# Side-chain replacements in a minibinder for an ACT domain-containing protein

The binder covers a patch of β-strands on an ACT domain-containing protein, together with the end of a helix and neighboring loops, one of them acidic. This surface offers nonpolar side chains, exposed backbone groups and negative charge. Every outcome here is a prediction drawn from computed structures of the complex, not a measurement.

Target sequence: MSVSPMSVSSVLSTDLSAGADHPAAGDPVLAHFRLTALADPNMLSRLLEHFAKRSLVPERWLSQRVDDTDGDLLQVEAECHLRDADTAQYVGRCLAQIPGVTGCVVLTG

Starting binder, a helical protein of 68 residues: MDFLALYEEGLPEAKRIDPELAYQVYGNIYLSLSPEEQRAAAEERRTNPRLRELYREHMRRVRERAAQ

Predicted complex (target, then binder):
Amino acid sequence: MSVSPMSVSSVLSTDLSAGADHPAAGDPVLAHFRLTALADPNMLSRLLEHFAKRSLVPERWLSQRVDDTDGDLLQVEAECHLRDADTAQYVGRCLAQIPGVTGCVVLTG
Amino acid sequence: MDFLALYEEGLPEAKRIDPELAYQVYGNIYLSLSPEEQRAAAEERRTNPRLRELYREHMRRVRERAAQ
């Protein structure tokens, strides 16, 4: 009666990761990003790459050049659904670290 | 409005956390203001030499990092 135990163990590797897949994060959140940066030619592509590398396309993106008394700036507003608020804050910190970003605020709600 | 007071209140903690990015406290406060408050902050910078000088110094640091 112990003739069939061998066929079971080979299936376990495909399913056992499920136990770690469910942190209690819940529903995706809509994140609002507002930032300012130098109007550097590569700034928009640098900002967008942080979304693209996460396989995200912002659902709304508005960028505007603004004439400031001490230089030309870029203002950006973006909206994107993200896994949770912690992810939104992490993405915001990554954006803020890009050289040339002068401010970055993230709101979730 | 007293944007300089808000900036000076926030700057010491920002410097403790990340001295390289502490200059962003200016932009972070500004981005958190209403449009009317943002216009008042821009006017304050125009008429307050100390605030204008602090802004220019931090923008210089931003440009130096970006040029690296």

Each mutant is made from the best design so far and compared with it.

## Q to N at position 24

In the binder's second helix, Q24 hydrogen-bonds to the backbone of target A96 and V101 and rests against T102 and G103. The mutant comes out ahead in the prediction, and N24 is carried forward. Of these contacts, the shorter amide retains only T102, and binder L31 also loses target T36. The contacts do not explain the gain.

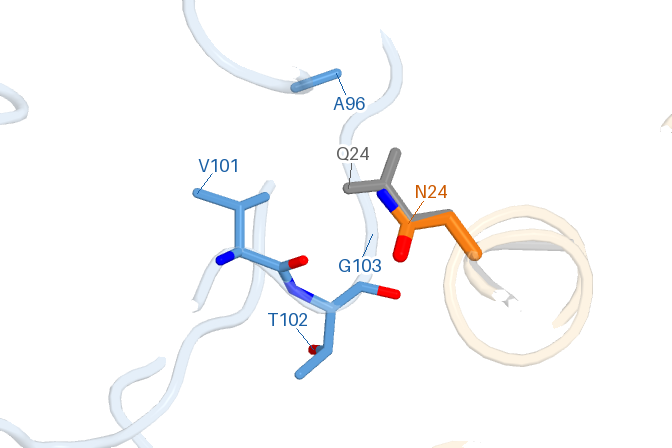
Q to N at position 24, with the old side chain in gray, the new one in orange, and target A96, V101, T102 and G103 in blue. Dashes in these pictures mark polar contacts in a single prediction; the discussion ignores those that don't recur across predictions.

## L to H at position 31

Binder L31, also in the second helix, lies across target R34, L35, G103, C104 and V105, and its backbone hydrogen-bonds to R34. Histidine is predicted to diminish binding sharply, so leucine stays. H31 adds hydrogen bonds to target T36 but loses G103 and C104. The polar bonds apparently cannot make up for leucine's nonpolar fit against the strands.

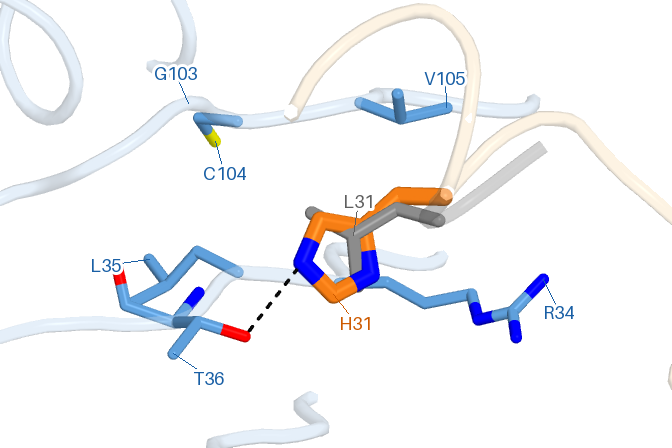
L to H at position 31, beside target R34, L35, T36, G103, C104 and V105.

## I to L at position 29

Binder I29 sits in the second helix without lasting target contact. The predicted effect is neutral, and the replacement is dropped. Leucine makes no lasting contact either, which probably leaves the two isomers interchangeable.

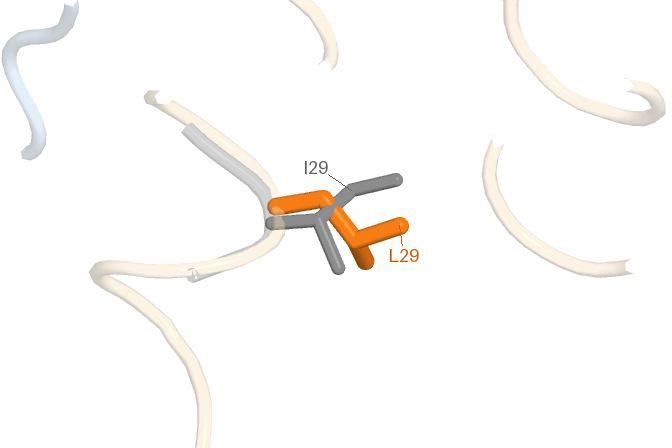
I to L at position 29, with no target residue near enough to show.

## R to N at position 65

From the fourth helix, binder R65 hydrogen-bonds to the backbone of target Q97 and leans on P99. This mutant comes out behind in the prediction, and arginine remains. N65 only grazes target P99, although binder L31 regains target T36. Asparagine is likely too short to reach the backbone as arginine does in this design.

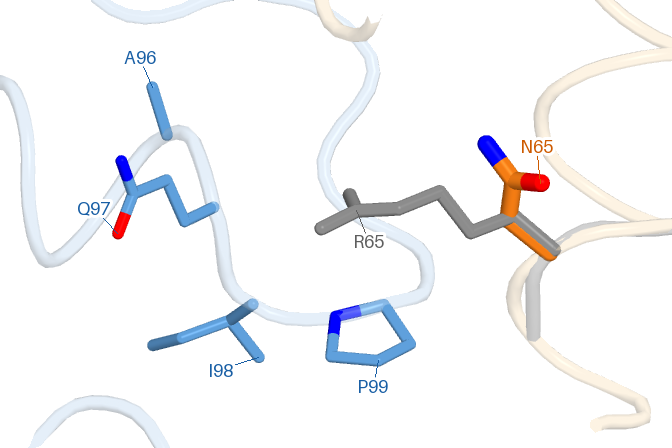
R to N at position 65, near target A96, Q97, I98 and P99.

## P to R at position 12 and Y to P at position 23

Binder P12, in the first helix, has no stable target contact, while Y23, in the second, now only brushes target V101. Together the replacements are predicted to boost binding, and both are kept.

R12 makes no stable contact, and P23 only skims target V101 and T102. The larger changes lie elsewhere: binder E9 and E13 meet target V8 and L12, respectively, and binder N24 gains a hydrogen bond to the backbone of target A96. Binder L21 loses target Q97, while binder N24 and M59 lose target T102. Proline restricts the backbone, so removing one and adding another may reseat the helices, but neither replacement can be credited alone.

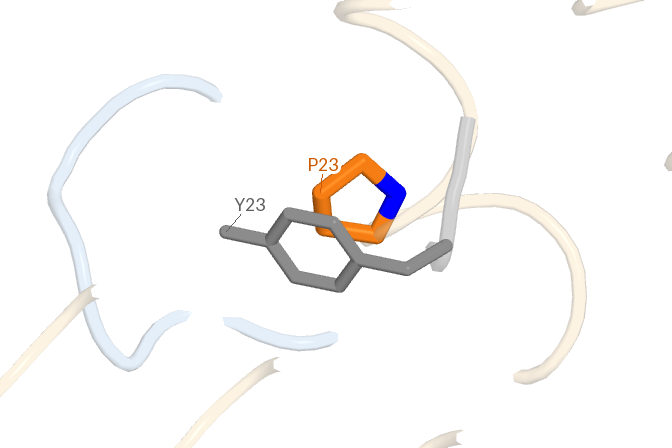
Y to P at position 23, with the old binder overlaid on the new pose and no target residue close enough to draw.

## K to A at position 15

Binder K15, in the first helix, does not engage the target. The mutant comes out level in the prediction and is set aside. Alanine is equally unengaged, suggesting that lysine's charge contributes little here.

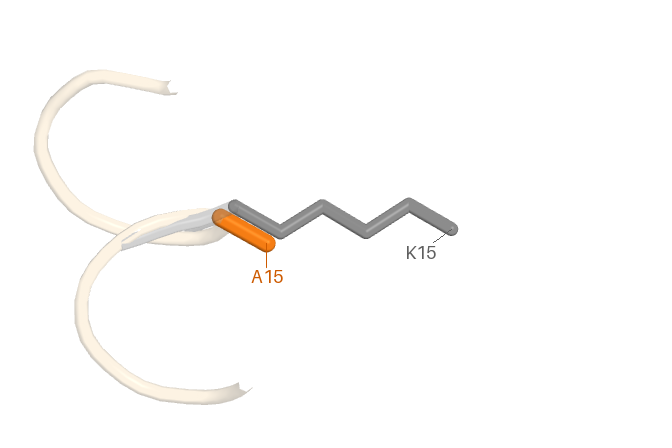
K to A at position 15, with no target residue within drawing range.

## I to R at position 17

Binder I17 is another first-helix residue without a consistent target partner. Predicted binding is essentially unchanged, so isoleucine stays. R17 lightly touches target S9, and binder L21 takes over from binder V25 against target L12, perhaps an even trade.

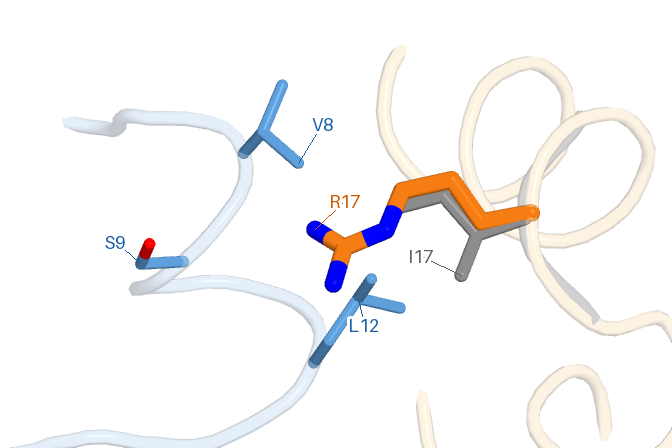
I to R at position 17, near target V8, S9 and L12.

## M to Q at position 1

Binder M1 lies in the terminal loop and holds no contact with the target. The replacement has a neutral predicted effect and is not retained. Q1 grazes target S2, while binder N28 and S32 pick up target V11 and M6, respectively. These additions seem too minor to matter.

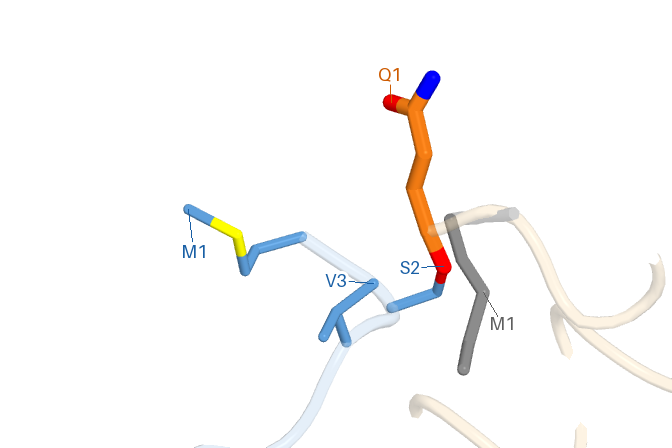
M to Q at binder position 1, beside target M1, S2 and V3.

## E to A at position 64

In the fourth helix, binder E64 has no regular target partner. The prediction puts the mutant on a par with the best design so far, which stands. A64 also lacks a partner, so this position probably lies outside the working interface.

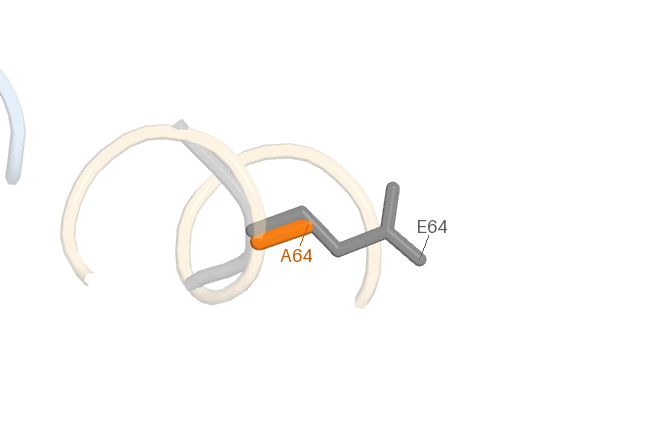
E to A at position 64, with no target residue close enough to appear.

## L to H at position 31, alongside R12 and P23

Binder L31 now covers target R34, L35, T36, G103 and V105, still with its backbone bond to R34. The predicted effect is strongly negative, and leucine is retained. H31 again hydrogen-bonds to target T36 and loses G103. Binder N24 and N28 gain target G103 and V11, respectively, while binder M59 loses target D70. The same result in two backgrounds suggests that this patch suits leucine much better than a polar ring.

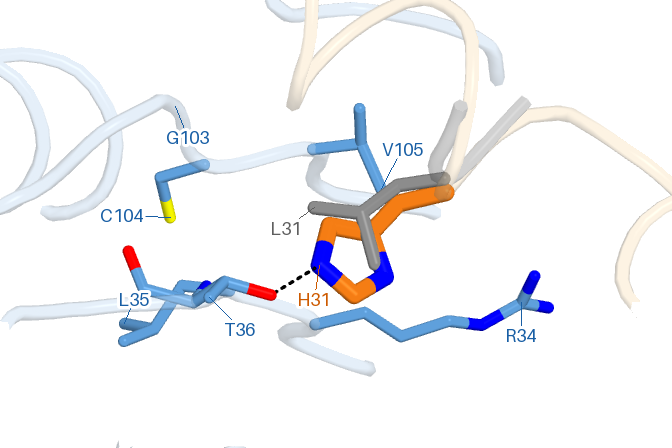
L to H at position 31, against target R34 to T36 and G103 to V105.

## R to L at position 65

In the best design so far, binder R65 only brushes target Q97 and P99. Leucine leaves predicted binding about the same and is not adopted. L65 keeps a faint contact with target P99. Unlike in the asparagine mutant, there is no hydrogen bond left to lose, which may explain the tolerance, though the incoming side chain differs too.

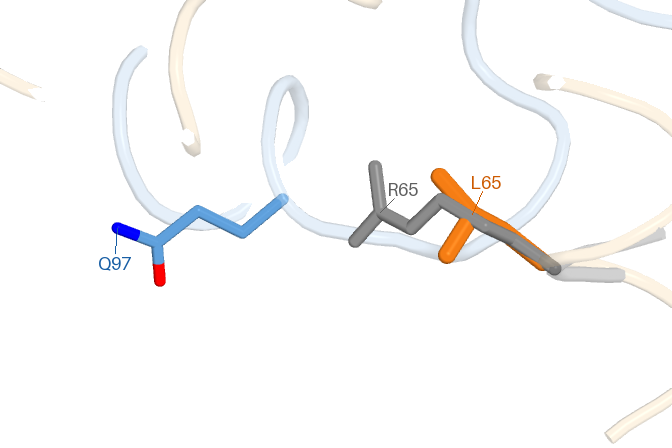
R to L at position 65, near target Q97.

## E to R at position 9 and E to Q at position 57

Binder E9 rests on target V8 from the first helix, while binder E57, in the fourth, has no lasting contact. The pair comes out even in the prediction and is dropped. R9 still meets V8, and Q57 remains free. Binder E13 also reaches V8, and binder L21 replaces V25 against target L12. The contact at position 9 probably depends more on side-chain carbons than on charge.

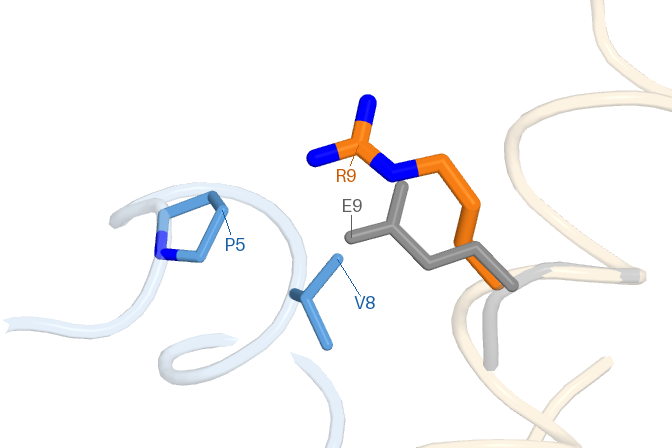
E to R at position 9, beside target P5 and V8.

## R to K at position 63

Binder R63, in the fourth helix, lies against target L38 and hydrogen-bonds to the backbone of D70. The predicted effect is neutral, so arginine stays. Lysine preserves both interactions, presumably because it too has a long carbon chain ending in a hydrogen-bond donor.

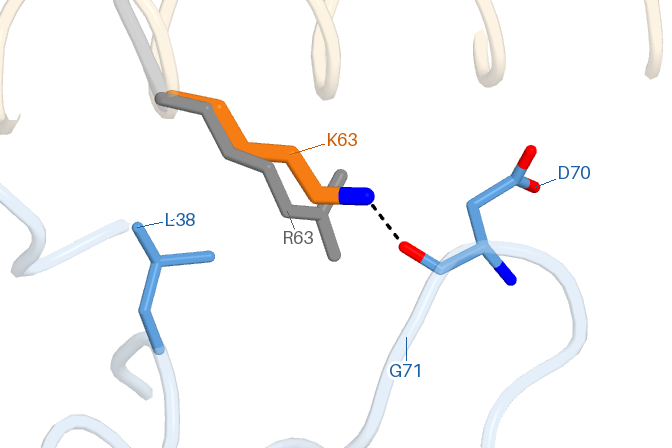
R to K at position 63, with target L38, D70 and G71.

## L to M at position 6 and R to E at position 56

Binder L6, in the first helix, grazes target V8, and binder R56, in the fourth, now only skims target D70. The pair is predicted to diminish binding and is discarded. M6 touches V8 just as lightly, E56 has no stable contact, and binder Y55 and M59 lose their packing against target D68 and D70, respectively. Repulsion between glutamate and the acidic loop is plausible, but neither replacement is tested alone.

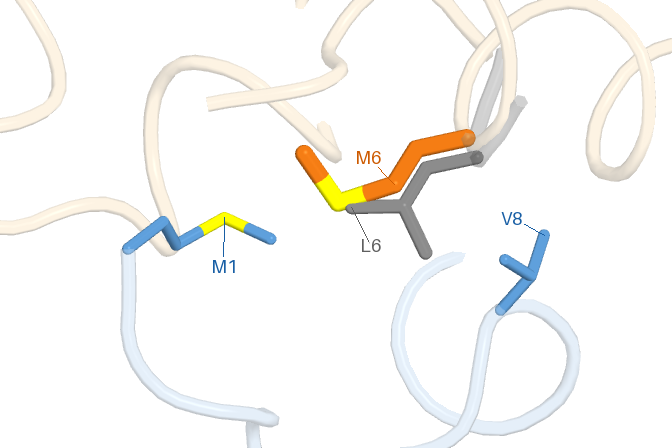
L to M at position 6, near target M1 and V8.

## R to Y at position 45 and R to K at position 63

From the third helix, binder R45 forms a salt bridge with target D68, while binder R63 contacts target L38 and the D70 backbone. The mutant comes out far behind in the prediction, and both arginines remain.

Y45 lies against target T69 and D70 and hydrogen-bonds to D70, but the salt bridge is gone. K63 keeps only target L38. Binder Y55 shifts from target D68 and D70 to T69, and binder S32 gains target M6. Since K63 alone is neutral, the loss likely comes from Y45 disrupting the contacts around D68, although the replacements may interact.

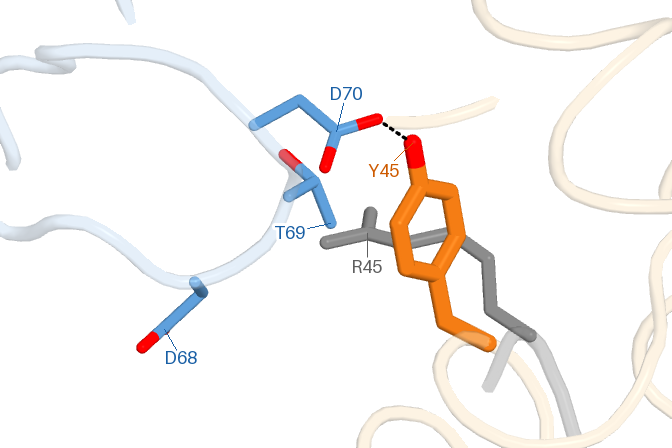
R to Y at position 45, beside target D68, T69 and D70.

## A to M at position 14 and N to K at position 28

Binder A14, in the first helix, scarcely reaches target L12. Binder N28, in the second, hydrogen-bonds to the backbone of target V11 and C104 and rests on V105. The predicted effect is negative, and neither replacement is kept.

Both new side chains lie against target L12, and K28 forms a salt bridge with target D15. Binder D18 gains another with target R93, and binder N24 meets target G103. Losing the two backbone bonds of N28 may outweigh these gains, though the bulk of M14 could also contribute.

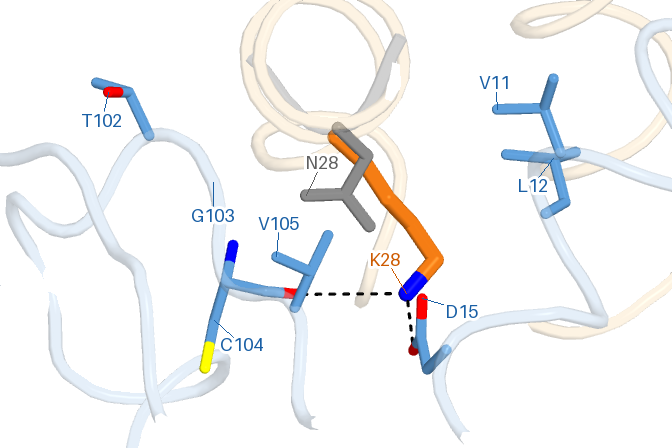
N to K at position 28, with target V11, L12, D15 and T102 to V105.

## The resulting design

The best design overall carries Q to N at position 24, P to R at position 12 and Y to P at position 23. It comes out far ahead of the starting binder in the prediction, and its interface is modeled with confidence.

Final binder: MDFLALYEEGLREAKRIDPELAPNVYGNIYLSLSPEEQRAAAEERRTNPRLRELYREHMRRVRERAAQ

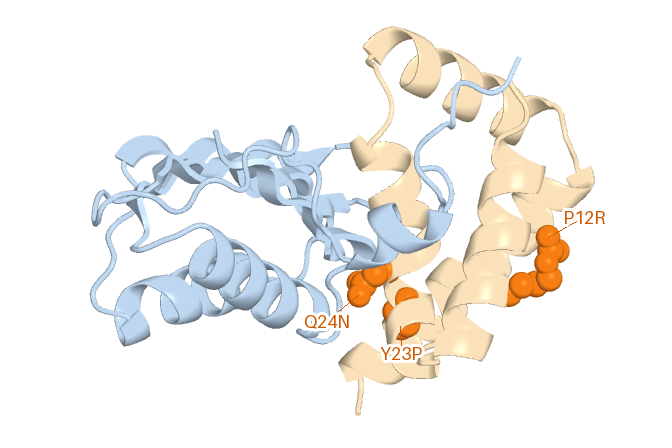
The final complex, with the target in pale blue, the binder in pale orange and the side chains that differ from the start as orange spheres.

## What this target wants from a binder

Along the strands and adjoining helices, the predictions favor a nonpolar leucine at binder position 31 and short amides at 24 and 28 that hydrogen-bond to the target backbone. At the acidic loop, they favor binder R45 and Y55 both engaging target D68, plus a long donor at position 63, where arginine or lysine serves.

The favored design also places binder V62 on target L38, G100 and T102, binder A66 on target P99, and binder E9, E13 and V25 along the target helix bearing V8 and L12. Binder R12 and P23 are favored as a pair, possibly for shaping the helices.

The predictions argue against histidine at 31, tyrosine at 45, and asparagine at 65 where arginine reaches the target backbone. They also disfavor the pairs M6 with E56 and M14 with K28. Extra contacts do not reliably improve predicted binding, especially when they displace a close nonpolar fit, backbone hydrogen bonds or the salt bridge to target D68.